Edits to a minibinder against a Campylobacterales phosphatase

The target is the DSP-PTPase phosphatase fused to NAD+ kinase domain-containing protein from Campylobacterales.

Target sequence, possibly a single domain: MEMETILNYIKINDNISTAGQPKEAELELLTKDRFEVVINLALSNATNALDNEDKIVSTLGMTYIHLPVDFEYPTKDDLKLFLTLLSSLEDKKVFVHCAKNYRVSAFMYVYHKYFLKTPFDEIDLSLIEEWGPSPIWQDIMKIGFKELS

Starting binder sequence: NKEVKKEIRKFLKAMKKMLKKYKDNPFMISIIKFDAEEFIEENKDDISEDEELMELAEEIIELI

Backbone model:
């Protein structure tokens, strides 16, 4: 029962971890590891979506935030909202997931660049490389700092 | 400023490393290329004042 067994789990830093869809029992691991907020970017109709995730997370004492991002039609506004939300939670321990950690990894690439200022060669790109983002997702990841401002 | 140039050198070296790592992966190159070009343009005044930073920037442009 380790956090690292959650689907496509990535630890970003001490306060942020990302993954694919956790199972119900895996959400209980988050409380033991002192997570405070769960952000879900998946649509509720994903094949691995967890029914009543909002109730489960809330009953465990965490804040649940659902920001659905359409995998086929992501927008830069989706990205901007996510970045604003995550940066507003910098003093909280946050778990961010979608179905497979593809959407989240793309958004986190931008967060690494402009908010965390992670050195380029320390960003975990393994899921991005494995996934091979479509052109629309590549455009999302290529947002410049001026466009974010 | 000496601290700013130190951070620029760190980023340019990291970008060069990543461009070399992914040189045969067009979609990864496309993403990294955009970021490298934007960073070089944003810091062009500081880079142009330092021969080592100019050389790093030129190497990165050649890899793109």
């Amino acid at each position: 029962m380790e956090m690292e067994t959650i689907l496509n789990y990535i630890k970003i830093n001490d306060n942020i971890s990302t993954a694919g869809q956790p199972k119900e029992a895996e959400l209980e691991l988050l409380t033991k590891d002192r997570f405070e907020v769960v952000i879900n970017l998946a649509l509720s109709n994903a094949t691995n979506a967890l029914d009543n995730e909002d109730k489960i997370v809330s009953t465990l004492g965490m804040t649940y935030i659902h920001l659905p991002v359409d995998f086929e039609y992501p927008t830069k506004d989706d990205l901007k909202l996510f970045l604003t939300l995550l940066s507003s939670l910098e003093d909280k321990k946050v778990f961010v997931h979608c179905a497979k950690n593809y959407r989240v990894s793309a958004f986190m690439y931008v967060y690494h660049k402009y908010f965390l200022k992670t050195p380029f060669d320390e960003i975990d790109l393994s899921l991005i490389e494995e996934w091979g983002p479509s052109p629309i997702w590549q455009d999302i990841m290529k947002i410049g700092f001026k466009e974010l401002s | 400023n000496k601290e700013v140039k130190k951070e620029i050198r760190k980023f340019l070296k990291a970008m060069k490393k990543m461009l070399k790592k992914y040189k045969d992966n067009p979609f990864m190159i496309s993403i990294i290329k955009f970021d490298a070009e934007e960073f070089i343009e944003e810091n062009k005044d500081d880079i142009s004042e330092d021969e080592e930073l100019m050389e790093l920037a030129e190497e990165i442009i050649e890899l793109i």

All structures and outcomes described here are predictions from a model, unverified by experiment.

The first mutant changes binder Ile31 to Tyr, in helix 2, and is predicted to bind much worse than the starting design. Isoleucine rests against the target's Tyr109 and Met141, whereas the mutant cannot be placed reliably on the target. One possible reason is the cost of burying a hydroxyl in this nonpolar patch. The parent sequence, meaning the best design so far and the basis of each new mutant, stays as it is.

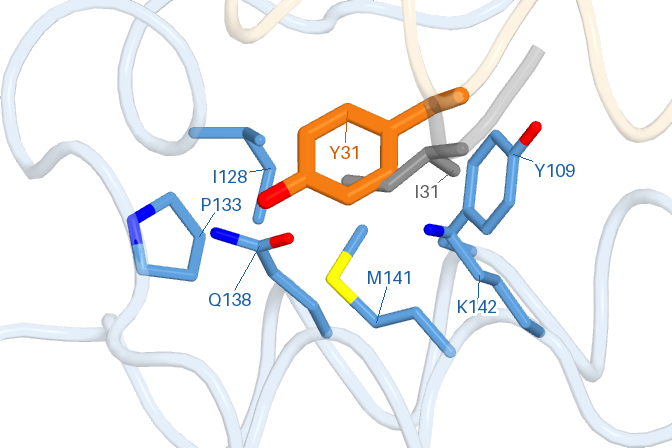
Binder Ile31 to Tyr, with the old side chain gray, the new one orange and target residues, including Tyr109 and Met141, blue. These views use one predicted model apiece and draw its polar contacts as dashes; the text counts only contacts that most of the models share.

Changing binder Phe34 to Leu, Asp35 to Arg and Glu42 to Gln leaves predicted affinity about the same. Leu34 reaches only target Lys142, Arg35 replaces a salt bridge to target Lys113 with a like charge, and position 42 stays off the interface. The binder shifts and its Glu38 pairs with that lysine instead, which may offset the losses. The edits are not kept.

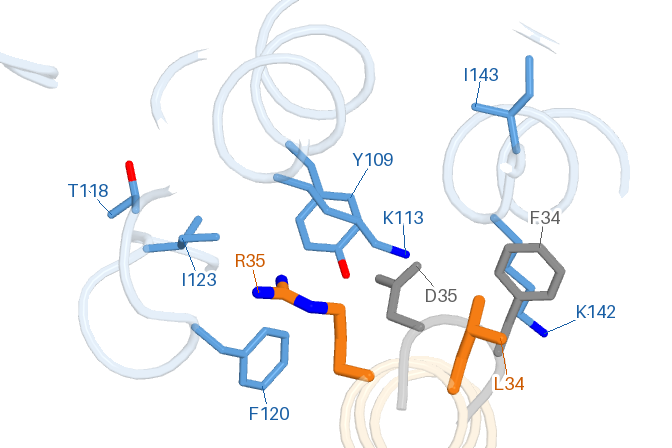
Binder Asp35 to Arg and Phe34 to Leu, with target Tyr109, Lys113, Phe120 and Lys142.

With binder Phe34 to Trp and Glu38 to Asp, the design is predicted to bind about as well as the parent sequence, which is retained. Trp34 touches only target Lys142, and the shorter Asp38 gives up hydrogen bonds to target Tyr114 and the Phe145 backbone. These bonds appear dispensable here.

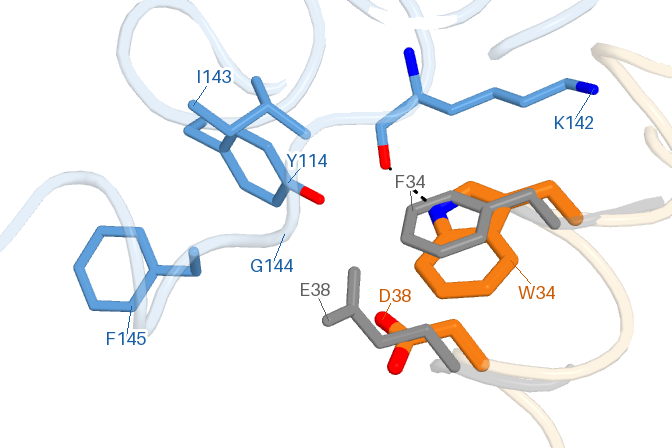
Binder Phe34 to Trp and Glu38 to Asp, with target Tyr114, Lys142 and Phe145.

Binder Phe34 to Trp alone makes no real difference to predicted affinity and is set aside. Tryptophan covers target Lys142, Ile143 and Gly144 as phenylalanine does, while binder Glu38 loses its hydrogen bonds. The larger ring seems to offer no net advantage.

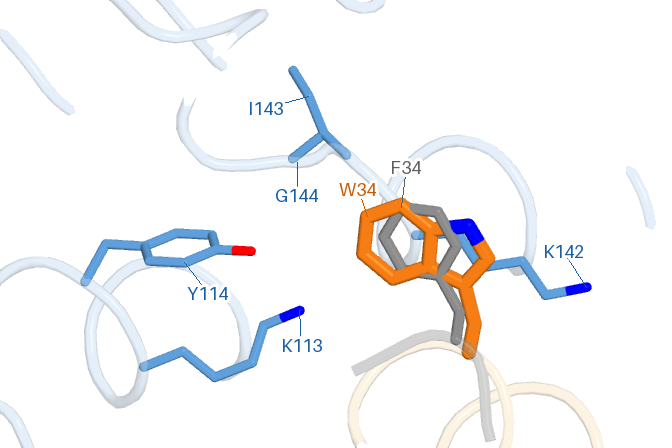
Binder Phe34 to Trp, with target Lys142, Ile143 and Gly144.

Editing binder Ile32 to Val increases predicted affinity. The smaller side chain loses steady contact with target Phe120, and binder Glu38 loosens its hold on target Tyr114 and Gly144. In helix 1, however, binder Phe11 now lies on the target loop of Lys117, Thr118 and Pro119. Trimming one helix may let the other settle closer. This mutant becomes the parent sequence.

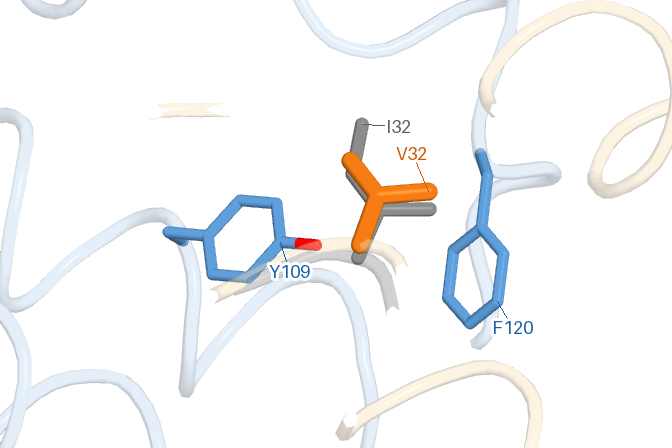
Binder Ile32 to Val, with target Tyr109 and Phe120.

After binder Glu49 to Lys, predicted affinity is essentially unchanged. Neither side chain has a lasting contact with the target, which probably explains why reversing the charge matters so little. The edit is dropped.

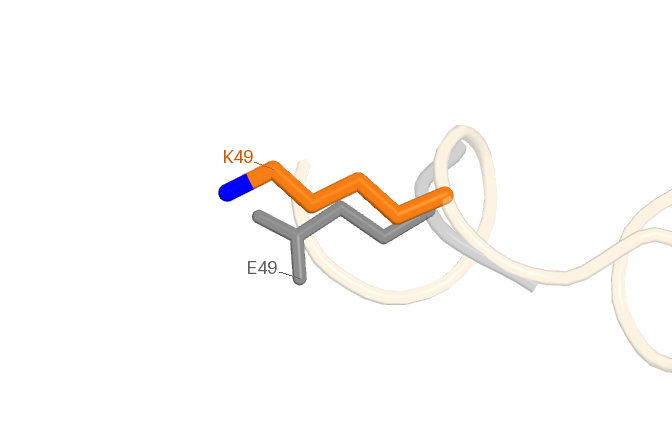
Binder Glu49 to Lys, with no target residue near enough to draw.

A mutant combining binder Phe11 to Tyr and Phe27 to Trp is predicted to bind more weakly. Tyr11 gains a hydrogen bond to the backbone of target Lys117 and stays on Pro119, but stops packing against Lys117 and Thr118. Trp27 spreads from target Gly132 onto Ile128, Glu129, Pro133 and Gln138, while binder Met28 loses contact with that isoleucine. These exchanges do not clearly explain the decline, and neither edit is kept.

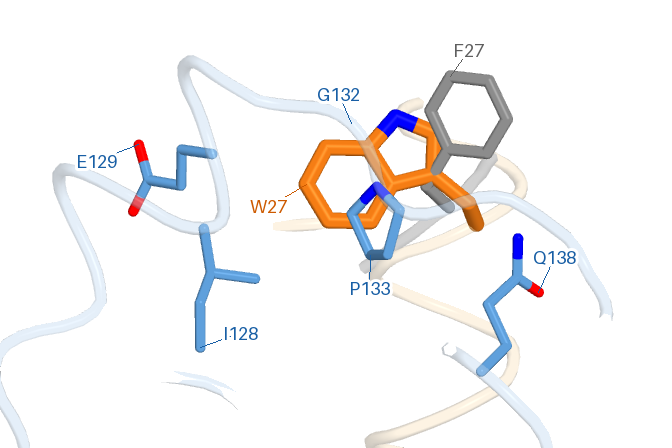
Binder Phe27 to Trp, with target Ile128, Glu129, Gly132, Pro133 and Gln138.

When binder Lys17 to Val, Ile31 to Tyr and Phe34 to Leu are made together, predicted affinity decreases sharply. No dependable bound arrangement emerges. Valine cannot reproduce the salt bridge from Lys17 to target Asp121, but Tyr31 is the main suspect because it has a similar effect alone. The parent sequence stands.

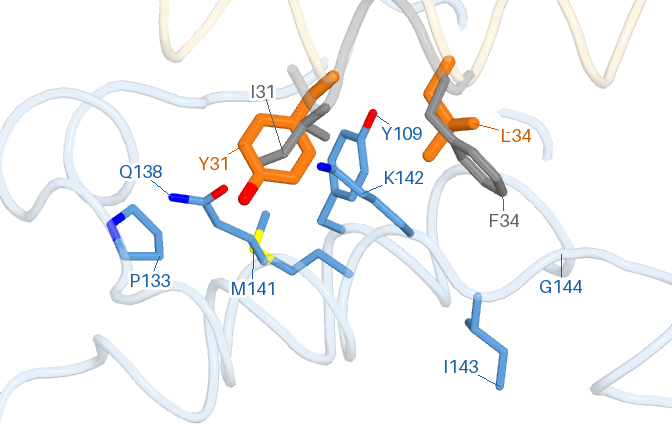
Binder Ile31 to Tyr and Phe34 to Leu, with target Tyr109, Met141 and Lys142.

Binder Lys10 to Arg with Glu38 to Pro is predicted to bind worse and is not adopted. Arg10 stays on target Pro119 and adds salt bridges to Asp121 and Glu122. Pro38 loses the glutamate's light contact around target Tyr114, and binder Phe11 leaves its loop. Proline, which lacks the backbone hydrogen bond donor that a helix uses, is the likelier cause.

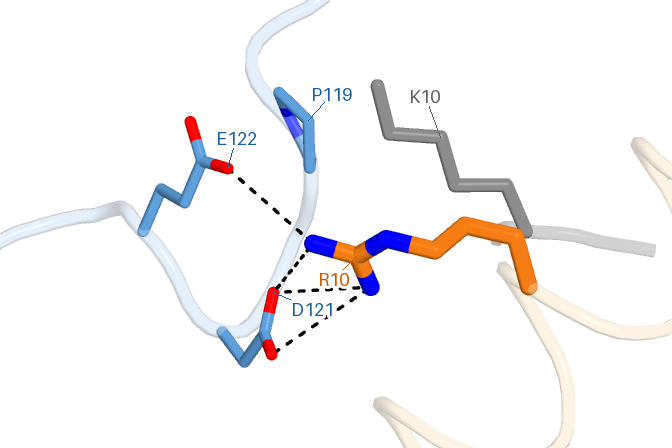
Binder Lys10 to Arg, with target Pro119, Asp121 and Glu122.

The mutant carrying binder Lys17 to Tyr and Met18 to Tyr is predicted to bind far more weakly. Tyr17 loses the salt bridge to target Asp121, Tyr18 touches target Phe120 and Asp121 as methionine does, and binder Phe11 again comes off the loop. Lost charge pairing and added bulk could both unsettle helix 1. Both edits are discarded.

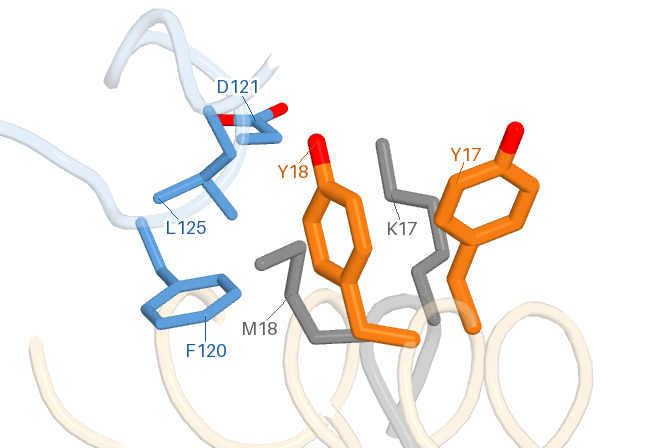
Binder Met18 to Tyr and Lys17 to Tyr, with target Phe120, Asp121 and Leu125.

Pairing binder Lys10 to Arg with Phe34 to Asn gives a mutant predicted to bind more tightly. Arg10 again bridges to target Asp121 and Glu122, an acidic pair suited to its broad guanidinium group. Asn34 gives up target Ile143 and Gly144 but hydrogen bonds to the Lys142 backbone, and binder Glu38 regains its bond to target Tyr114. Neither edit is tested alone, so the credit cannot be divided. Both enter the parent sequence.

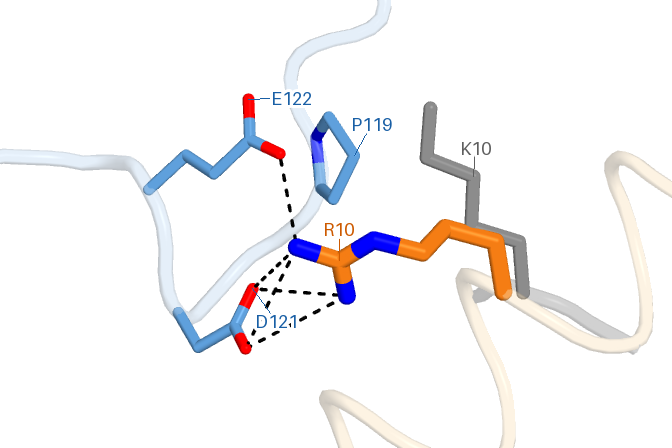
Binder Lys10 to Arg beside target Pro119, Asp121 and Glu122.

Binder Ala14 to Lys brings a large decrease in predicted affinity. Like alanine, lysine touches target Asp121, but it forms no salt bridge there. Binder Arg10 meanwhile loses target Pro119 and Glu122, and binder Phe11 loses target Thr118. A long side chain probably crowds this close approach of helix and loop, despite its complementary charge. Ala14 stays.

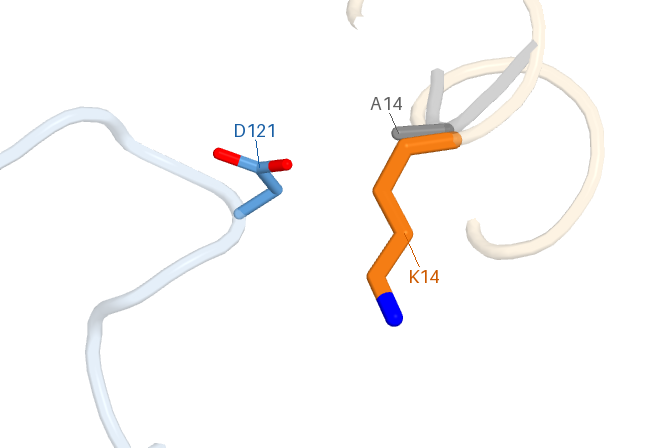
Binder Ala14 to Lys near target Asp121, with the old binder overlaid on the new pose.

With binder Glu7 to Phe, Phe11 to His and Met18 to Ser, the design is predicted to bind much better. Phe7 lies against target Lys117, whereas glutamate has no stable contact. His11 hydrogen bonds to that lysine's backbone while still packing against it and target Pro119. Ser18 keeps target Phe120 but releases Asp121. Some contacts further along helix 1 disappear, yet binder Ala14 now reaches target Pro119, suggesting that the edits together fit the helix better to the loop. All three join the parent sequence.

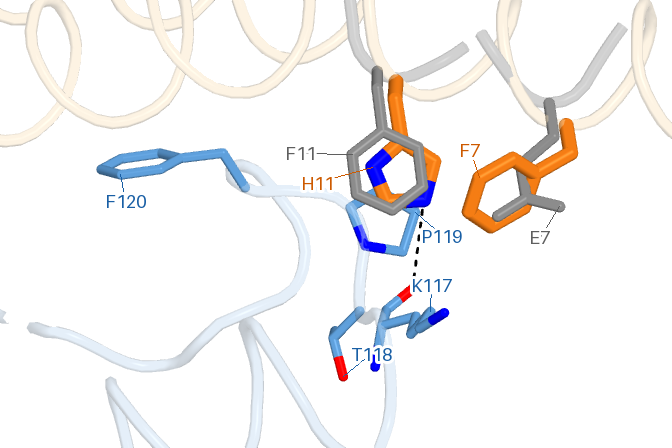
Binder Phe11 to His and Glu7 to Phe, with target Lys117, Thr118, Pro119 and Phe120.

Changing binder Lys17 to Gln leaves predicted affinity level, and the edit is not taken up. Glutamine only grazes target Asp121 and cannot form the lysine's salt bridge, so that bridge seems to contribute little in this parent sequence.

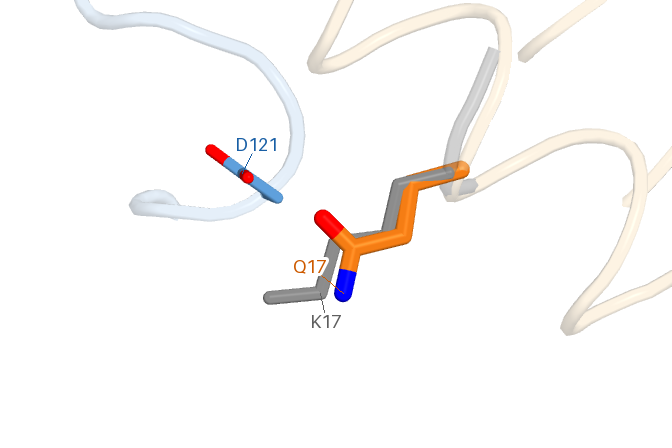
Binder Lys17 to Gln, with target Asp121.

The binder Tyr22 to Ala mutant is predicted to bind much more weakly and is dropped. Tyrosine both lies against target Glu129 and hydrogen bonds to it, while alanine is too short for either. The interaction looks like an important anchor for helix 1.

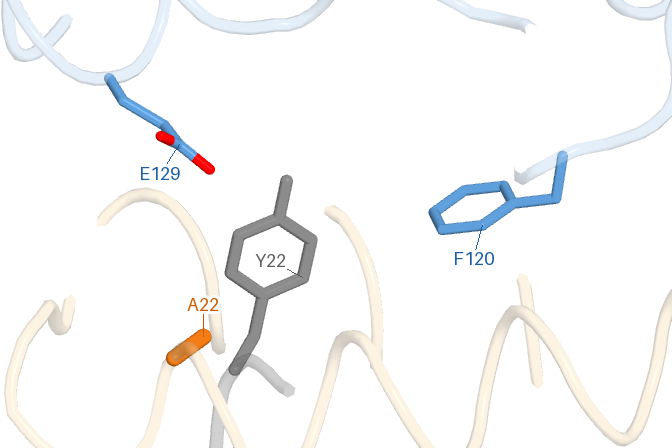
Binder Tyr22 to Ala, with target Phe120 and Glu129.

For binder Tyr22 to Lys, predicted affinity also decreases steeply. Lysine does form a salt bridge with target Glu129, but binder His11 moves its backbone hydrogen bond from target Lys117 to Phe120, and binder Lys17 loses its bridge to target Asp121. A flexible charge apparently cannot position the helix as the ring and hydroxyl do. Tyr22 is retained.

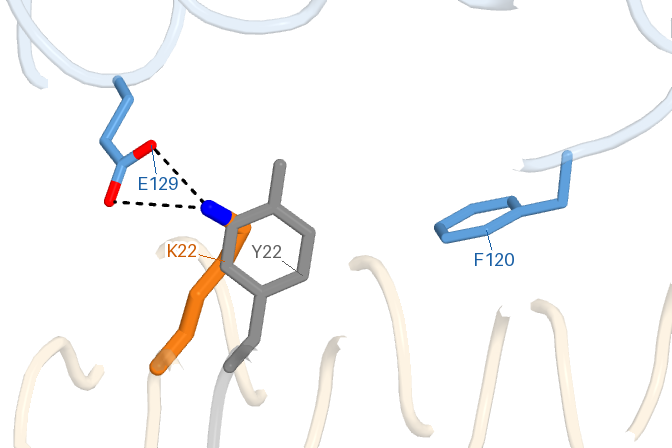
Binder Tyr22 to Lys, with target Phe120 and Glu129.

A mutant with binder Phe7 to Tyr, Met28 to Arg, Ser30 to Arg and Ile31 to Leu is predicted to bind worse. Tyr7 stays on target Lys117, and Leu31 remains in the nonpolar patch, trading target Lys142 for Leu125. Arg28 forms a salt bridge with target Glu129 as binder Tyr22 loses that partner, and Arg30 replaces a hydrogen bond to target Lys142 with a nearby like charge. Either arginine could be responsible, though no edit is isolated. None is carried forward.

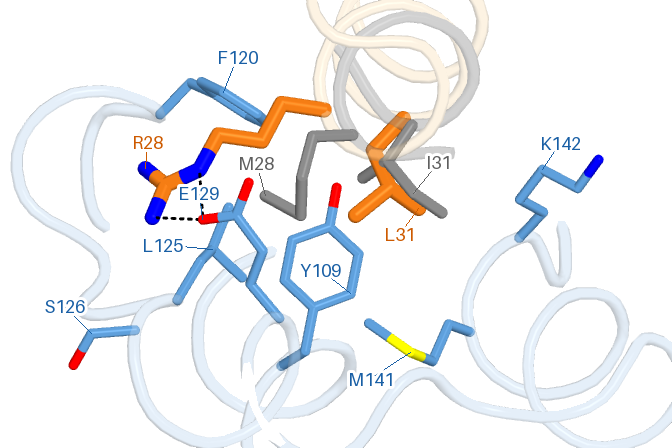
Binder Ile31 to Leu and Met28 to Arg, with target Tyr109, Phe120, Leu125, Glu129 and Met141.

Combining binder Ala14 to Gly, Met15 to Phe, Phe27 to Met and Ile31 to Phe increases predicted affinity. Gly14 leaves target Pro119 and only brushes Asp121, while Phe15 reaches target Phe120, which methionine misses in the parent sequence. Met27 exchanges target Met141 for Gly132 and keeps Ile128, Pro133 and Gln138. Phe31 holds the isoleucine's partners and adds target Gln138, and binder Asp35 gains a hydrogen bond to target Tyr109. Fuller nonpolar packing may explain the gain, which belongs to the edits as a group. All four are kept.

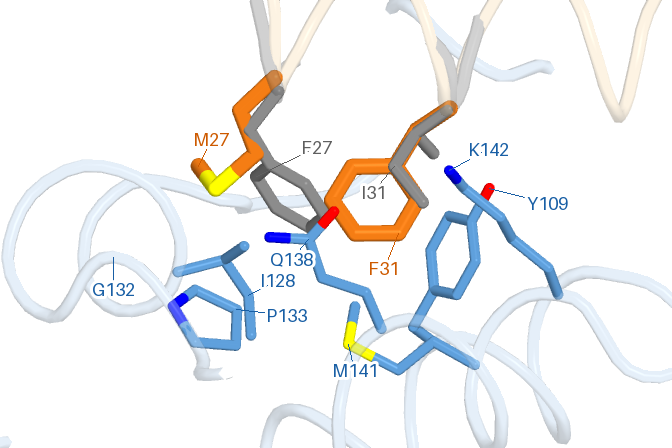
Binder Ile31 to Phe and Phe27 to Met, with target Tyr109, Ile128, Pro133, Gln138 and Met141.

This mutant is the best design overall, with a confidently modelled interface, and is predicted to bind far more tightly than the starting design. Its sequence is: NKEVKKFIRRHLKGFKKSLKKYKDNPMMISFVKNDAEEFIEENKDDISEDEELMELAEEIIELI

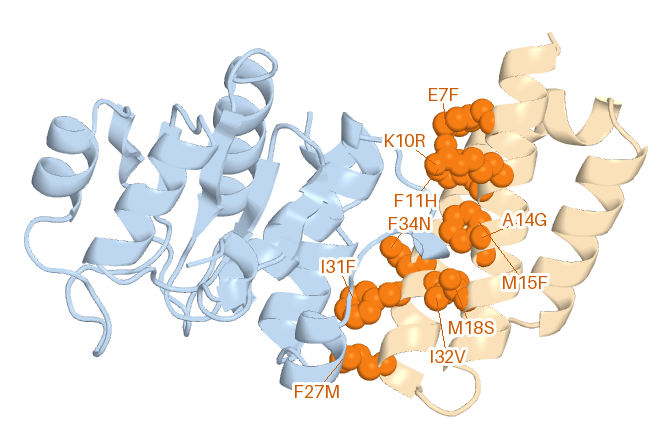
The final complex, with the target pale blue, the binder pale orange and side chains that differ from the start as orange spheres.

On helix 1, the predictions favor a close fit to the target stretch from Lys117 to Glu122. The best combination has an aromatic ring at binder position 7, histidine at 11 to bond with the loop backbone, arginine at 10 for the acidic residues, and small side chains at 14 and 18. Binder Phe15 covers target Phe120. Most of these preferences come from grouped edits, whereas single edits support a small residue at 14 and tyrosine at 22, facing target Glu129.

On helix 2, they favor nonpolar side chains at 27 and 28, valine over isoleucine at 32, and a hydrophobic residue at 31 against target Tyr109, Phe120 and Met141. Phenylalanine fits at 31 in the final design, hinting that tyrosine's difficulty is its hydroxyl, although the surrounding sequences differ. Polar binder residues border this patch, with Ser30 and Asn34 at target Lys142, Asp35 at target Tyr109 and Lys113, and Glu38 at target Tyr114. Positions 34, 35 and 38 tolerate some variation.

In the binder, the predictions argue against Tyr31, Lys14, and alanine or lysine at 22, and less directly against Pro38, paired tyrosines at 17 and 18, and arginines at 28 and 30. A new salt bridge is not enough to raise predicted affinity in the mutants where helix 1 loses its established contacts.